Scientist: Which surface of the target does this binder cover?

Colleague: The target is 50S ribosomal protein L18 from flowering plants. The binder, a helical miniprotein of 77 residues, lies over a proline-rich stretch and short helix near the target's N terminus, and extends across neighboring strands and loops to its C-terminal tail.

Scientist: Here is the target sequence: MVIPPPVRPPRITQYLKPYVLKMHFTNKYVTAQVIHSPTATVASAASSQEKALRPSLETTRDVAAAAKIGKILGERLLLKNIPAVAVHLKREQRYHGKVKAVIDSLTEAGVKLL

And here is the starting binder: SYMDDLREMRRDIRDFVRKTFRILKRQGSSHKSIAAYILFNMREILMHGPYSMRYKIAIARFFIEALIEEEKRDLNQ

The two are predicted to dock like this:
């Protein structure tokens, strides 16, 4: 009996960069997360909503807050030995303002962008 | 076909490895640290990717080939 060919594998490109940055901006808060895509789990995150960050944050929702959140996330990622992340911007997000602040501060903290 | 899938996979892995070395070297990373990051990614794909053992063996081979190619490039600098 001839063994039938295997089912076509998924394209590997979707697995080559497993850590993905996601950013959420609400009227009150800035949140940035890094998702481990293969397991659909949060690998690290930082939010201006965190009580532990309140003394160090003068604001919670503007560009300055976004910059601080990006730096904090970068530090947390490096402590977990995650040196690089992929950035996938949402349809409503462009590389300016708060988005730019998070990304630039993340890279200034030492995390590489792929 | 199976052979077409392997060719695509080999090309994708080779492109990823080569581009990652180029990008991370420009950002100041050492050859060893880049290779370690790429091996970490390979491990994650082998552990969590939806691939049969036959494809996982091929994936590992293609990563090793790409890393050897980058080491040869580094030695020629």
């Amino acid at each position: 009996m001839v063994i039938p060919p295997p089912v076509r594998p998924p394209r590997i490109t979707q697995y080559l960069k497993p850590y993905v940055l996601k950013m959420h901006f609400t009227n009150k808060y800035v949140t940035a997360q890094v998702i481990h895509s293969p397991t659909a789990t949060v690998a690290s995150a930082a939010s201006s909503q965190e009580k532990a960050l309140r003394p160090s944050l003068e604001t919670t929702r503007d560009v300055a807050a976004a910059a601080k959140i990006g730096k904090i996330l970068g530090e947390r990622l490096l402590l977990k030995n995650i040196p690089a992340v992929a950035v996938h911007l949402k349809r409503e997000q462009r590389y300016h303002g708060k988005v730019k602040a998070v990304i630039d501060s993340l890279t200034e903290a030492g995390v590489k962008l792929l | 076909s199976y052979m077409d899938d392997l060719r695509e996979m080999r090309r994708d892995i080779r492109d990823f490895v080569r581009k990652t070395f180029r990008i991370l070297k420009r950002q100041g990373s050492s050859h060893k640290s880049i290779a370690a990051y790429i091996l970490f990614n390979m491990r994650e794909i082998l552990m969590h990717g939806p691939y049969s053992m036959r494809y996982k063996i091929a994936i590992a081979r293609f990563f090793i080939e790409a890393l050897i190619e980058e080491e040869k490039r580094d030695l020629n600098q």

How is each mutation judged?

Colleague: Against the baseline, meaning the best design so far. All structures and effects on binding come from a computational model's assessment of the interface, not from measurement.

Scientist: The first trial is Y2R, in the binder's first helix. What does Tyr2 touch?

Colleague: It has no steady contact with the target, and the predicted effect is neutral. Arg2 finds no lasting partner either, which probably explains the indifference. Binder Phe63 gains contact with target Leu16, but the baseline stays.

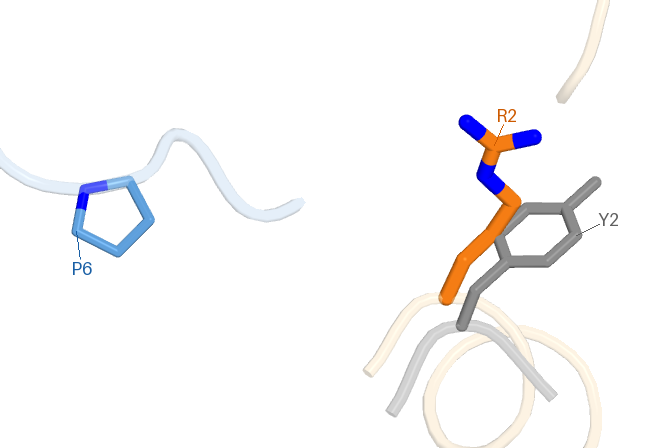
Y2R is shown with target Pro6, with the old side chain in gray, the new one in orange and the target in blue. Dashes in these pictures mark polar contacts in a single prediction; the discussion ignores those that don't recur across predictions.

Scientist: What about D5S, in the same helix?

Colleague: Binder Asp5 forms a salt bridge with target Arg8 and rests against Pro9. Affinity is expected to stay about the same, so the mutation is not kept. Serine retains the proline contact and loses the bridge, suggesting that this charge pair contributes little.

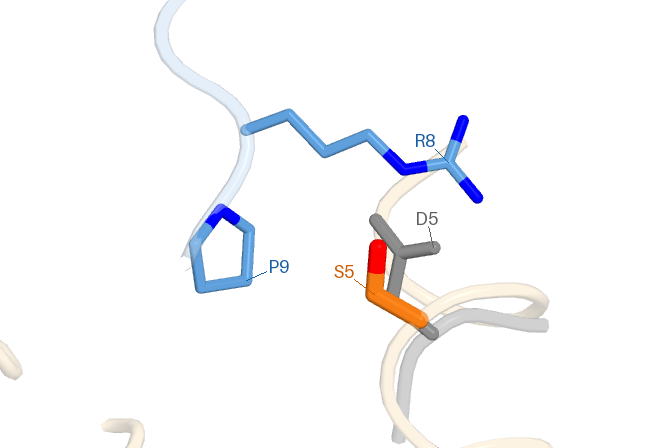
D5S is shown with target Arg8 and Pro9.

Scientist: And Q27M, at the far end of that helix?

Colleague: Binder Gln27 only grazes target Lys112 and Leu113. The mutation is computed to be unfavorable, and glutamine stays. Methionine keeps just a faint contact with Lys112. Losing a polar amide beside the target's tail may matter, though such light contacts leave the cause uncertain.

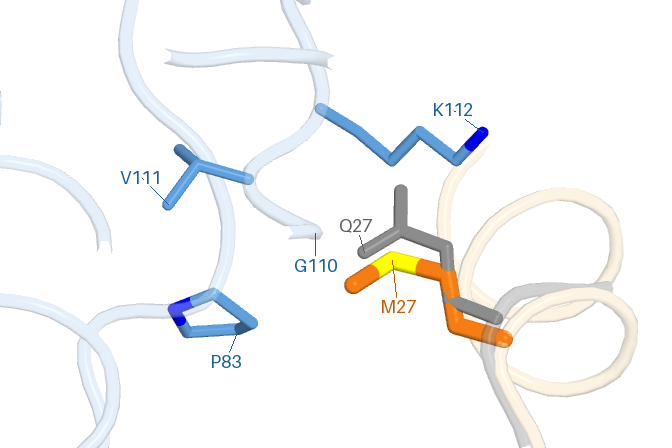
Q27M is shown with target Pro83, Gly110, Val111 and Lys112, with the old binder overlaid on the new pose.

Scientist: What happens when F16Y adds a hydroxyl in the first helix?

Colleague: Binder Phe16 lies against target Leu16 and Lys17. The prediction is essentially unchanged, so phenylalanine remains. Tyrosine still touches Leu16 and hydrogen bonds to its backbone, but leaves Lys17. Meanwhile binder Asn41 loses its own bond to that backbone, so the gain and loss may cancel.

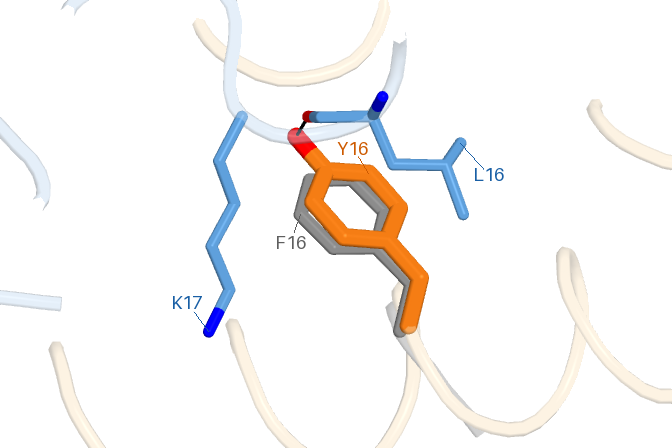
F16Y is shown with target Leu16 and Lys17.

Scientist: How does E8L fare, also in the first helix?

Colleague: Binder Glu8 lies along target Arg11 and forms a salt bridge with it. The computed effect is neutral, and the baseline holds. Leucine preserves the contact without the charge, so resting against the arginine's carbon chain may serve about as well.

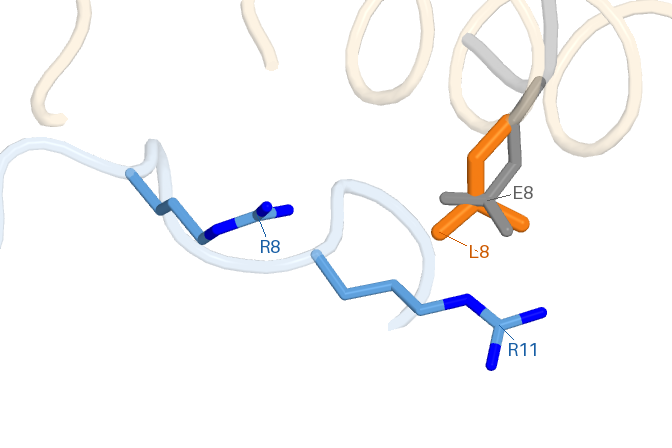
E8L is shown with target Arg8 and Arg11.

Scientist: What does N41I do in the second helix?

Colleague: Binder Asn41 hydrogen bonds to the backbone of target Leu16. This mutation is expected to enhance affinity, and it enters the baseline. Isoleucine gives up the bond and settles against target Leu16 and Pro18. Both are nonpolar, so covering them with a hydrophobic side chain is probably worth more than the polar link.

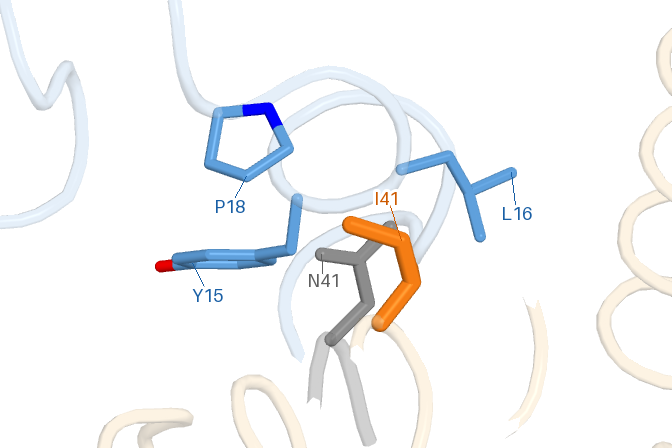
N41I is shown with target Tyr15, Leu16 and Pro18.

Scientist: With that in place, what about D12Y in the first helix?

Colleague: Binder Asp12 makes a salt bridge to target Arg11 and touches Ile12 and Thr13. No real change in affinity is predicted, so aspartate stays. Tyrosine keeps the latter contacts and drops the bridge, while binder Tyr51 reaches target Ile12. Nonpolar contact may offset the lost charge pair.

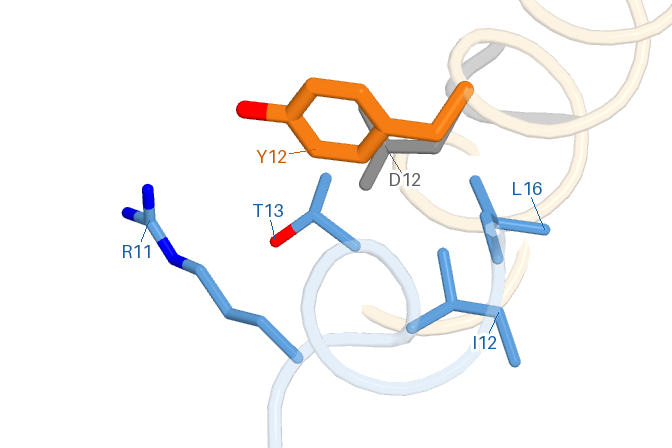
D12Y is shown with target Arg11, Ile12, Thr13 and Leu16.

Scientist: And next door, I13M?

Colleague: Binder Ile13 meets target Ile12. The mutation is computed to be neutral and is not carried forward. Methionine meets the same residue, which suggests that either a branched or a flexible hydrophobic chain can cover it.

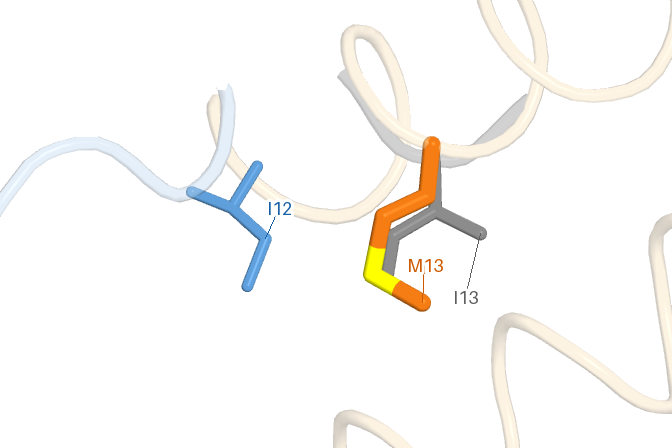
I13M is shown with target Ile12.

Scientist: Q27N shortens the binder's Gln27. What is that residue doing in the current baseline?

Colleague: It now sits against target Lys112, makes a backbone hydrogen bond with it, and also bonds to the backbone of Leu113. The predicted effect is strongly negative, so glutamine is retained. Asparagine merely brushes those residues, and the bonds are gone. Taken with methionine, this suggests that the position needs both an amide and the length to deliver it.

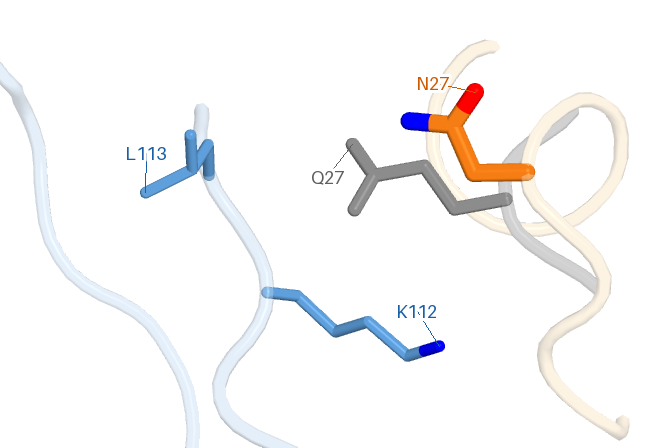
Q27N is shown with target Lys112 and Leu113.

Scientist: What comes of I45V in the second helix?

Colleague: Binder Ile45 contacts target Ile12 and Tyr15. The mutation is computed to be favorable and joins N41I in the baseline. Valine holds the same partners, and binder Glu44 gains contact with target Pro18. The smaller side chain may let the helix seat more closely.

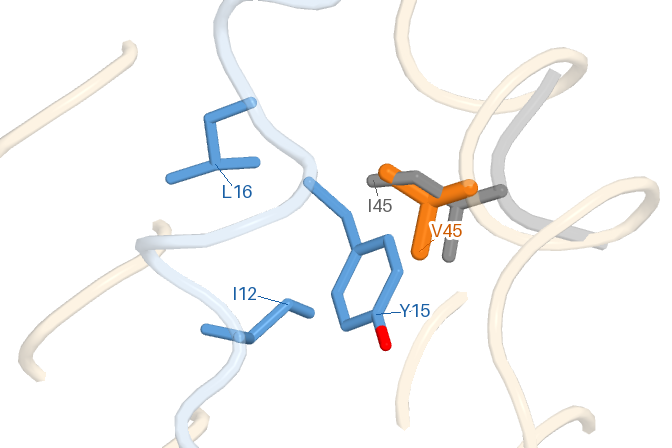
I45V is shown with target Ile12, Tyr15 and Leu16.

Scientist: And E44M, right beside it?

Colleague: Binder Glu44 leans on target Pro18 and hydrogen bonds to His36. Methionine is expected to reduce affinity sharply, and it is dropped. It loses both interactions and only skims target Tyr19, while binder His48 parts from target Pro38. The site probably needs a polar partner for the target histidine.

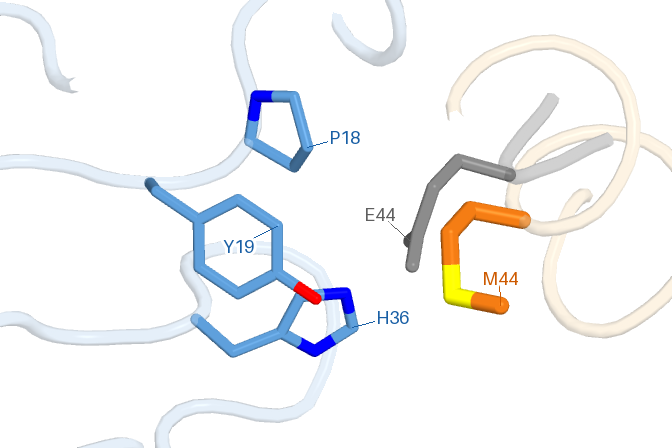
E44M is shown with target Pro18, Tyr19 and His36.

Scientist: D12Y comes up again, now on the baseline containing I45V. What is the result?

Colleague: Binder Asp12 still pairs with target Arg11 and contacts Ile12 and Thr13. The predicted effect is again neutral, leaving the baseline as it is. This time tyrosine also lies against Arg11 and hydrogen bonds to it, but binder Glu8 no longer rests along that arginine. One contact may simply replace another.

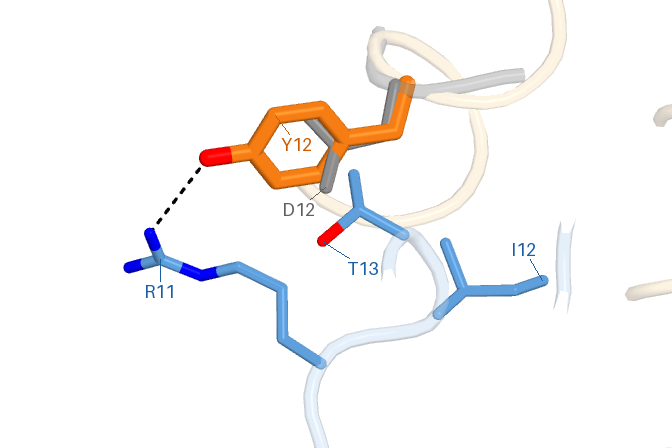
D12Y is shown with target Arg11, Ile12 and Thr13.

Scientist: What about E44S?

Colleague: Binder Glu44 starts with the same contact to target Pro18 and bond to His36. The predicted effect is negative, though less so than for methionine, and glutamate stays. Serine keeps the hydrogen bond but loses the proline. The bond plausibly limits the damage, while glutamate's longer chain supplies contact that serine cannot.

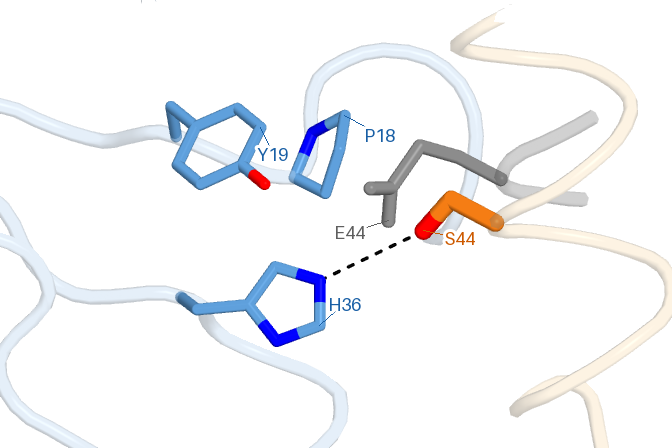
E44S is shown with target Pro18, Tyr19 and His36.

Scientist: How does H48Y do, near the end of the second helix?

Colleague: Binder His48 touches target His36 and Pro38. Here the predicted effect is positive, and the baseline takes on the mutation. Tyrosine keeps both partners and extends to target Thr39, so its larger ring probably covers this patch more fully.

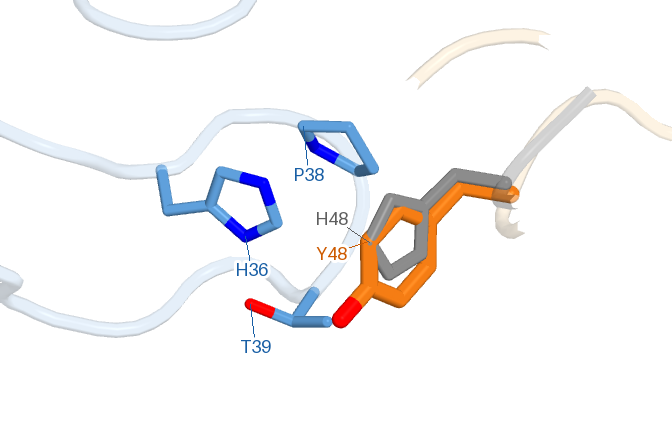
H48Y is shown with target His36, Pro38 and Thr39.

Scientist: And Y37I, earlier in that helix?

Colleague: Binder Tyr37 lies over target Pro83, Ala84 and Leu114. The mutation is expected to enhance affinity and is kept. Isoleucine touches target Pro83 and Lys112, and the surroundings shift. Binder Ser29 bonds to Lys112, binder Phe40 reaches Pro83, and binder Phe16 regains target Lys17. In exchange, binder Gln27 releases Lys112 and binder Leu24 leaves Leu114. Removing the bulky ring may allow a better overall fit, but no single contact explains it.

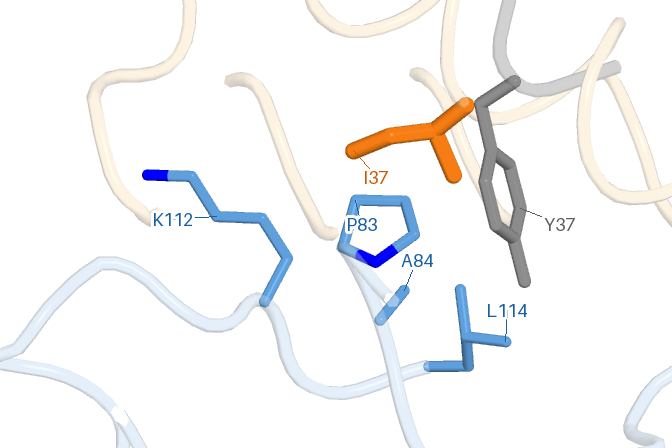
Y37I is shown with target Pro83, Ala84, Lys112 and Leu114.

Scientist: What about F40W, a turn farther along?

Colleague: Binder Phe40 sits among target Tyr19, Ile82 and Pro83. Predicted affinity hardly moves, so phenylalanine stays. Tryptophan has the same partners, and binder Gln27 comes against target Leu113. The smaller ring apparently covers this site well enough already.

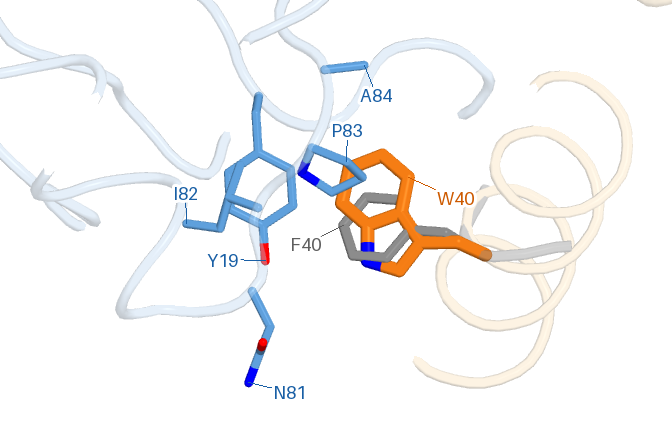
F40W is shown with target Tyr19, Asn81, Ile82, Pro83 and Ala84.

Scientist: And I59V, in the third helix?

Colleague: Binder Ile59 touches target Ile12. The computed effect is neutral, and the baseline is unchanged. Valine maintains that contact, so isoleucine's extra carbon seems dispensable.

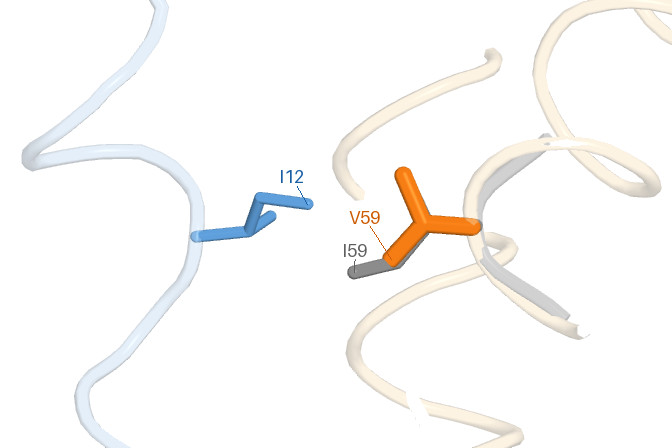
I59V is shown with target Ile12.

Scientist: Which design ranks best overall?

Colleague: The one carrying N41I, I45V, H48Y and Y37I, all in the second helix. It is computed to be far more favorable than the start, and its interface is predicted with confidence.

Its sequence is: SYMDDLREMRRDIRDFVRKTFRILKRQGSSHKSIAAIILFIMREVLMYGPYSMRYKIAIARFFIEALIEEEKRDLNQ

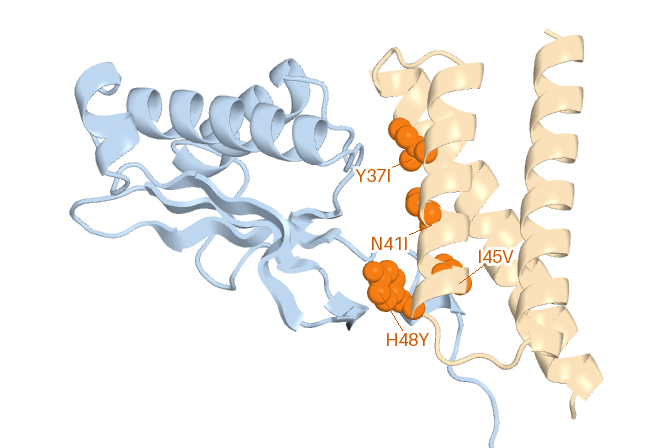
The whole final complex is shown with the target in pale blue, the binder in pale orange and the side chains that differ from the start as orange spheres.

Scientist: So what does this target want from a binder?

Colleague: The predictions favor compact hydrophobic side chains along the binder's second helix: Ile37 against target Pro83 and Lys112, Ile41 against target Leu16, and Val45 against target Ile12 and Tyr15. Rings suit other spots, with binder Tyr48 spanning target His36, Pro38 and Thr39, and either phenylalanine or tryptophan at binder position 40. Binder Pro50, Tyr51 and Tyr55 cover the target's N-terminal prolines, though no trial tests them.

The predictions also favor long polar side chains at binder positions 27 and 44, where glutamine reaches the backbone of the target's tail and glutamate bonds to target His36. Avoid shortening either or exchanging it for methionine. By contrast, the salt bridges to target Arg8 and Arg11 appear individually replaceable, and binder positions 13, 16 and 59 tolerate similar side chains with no predicted gain.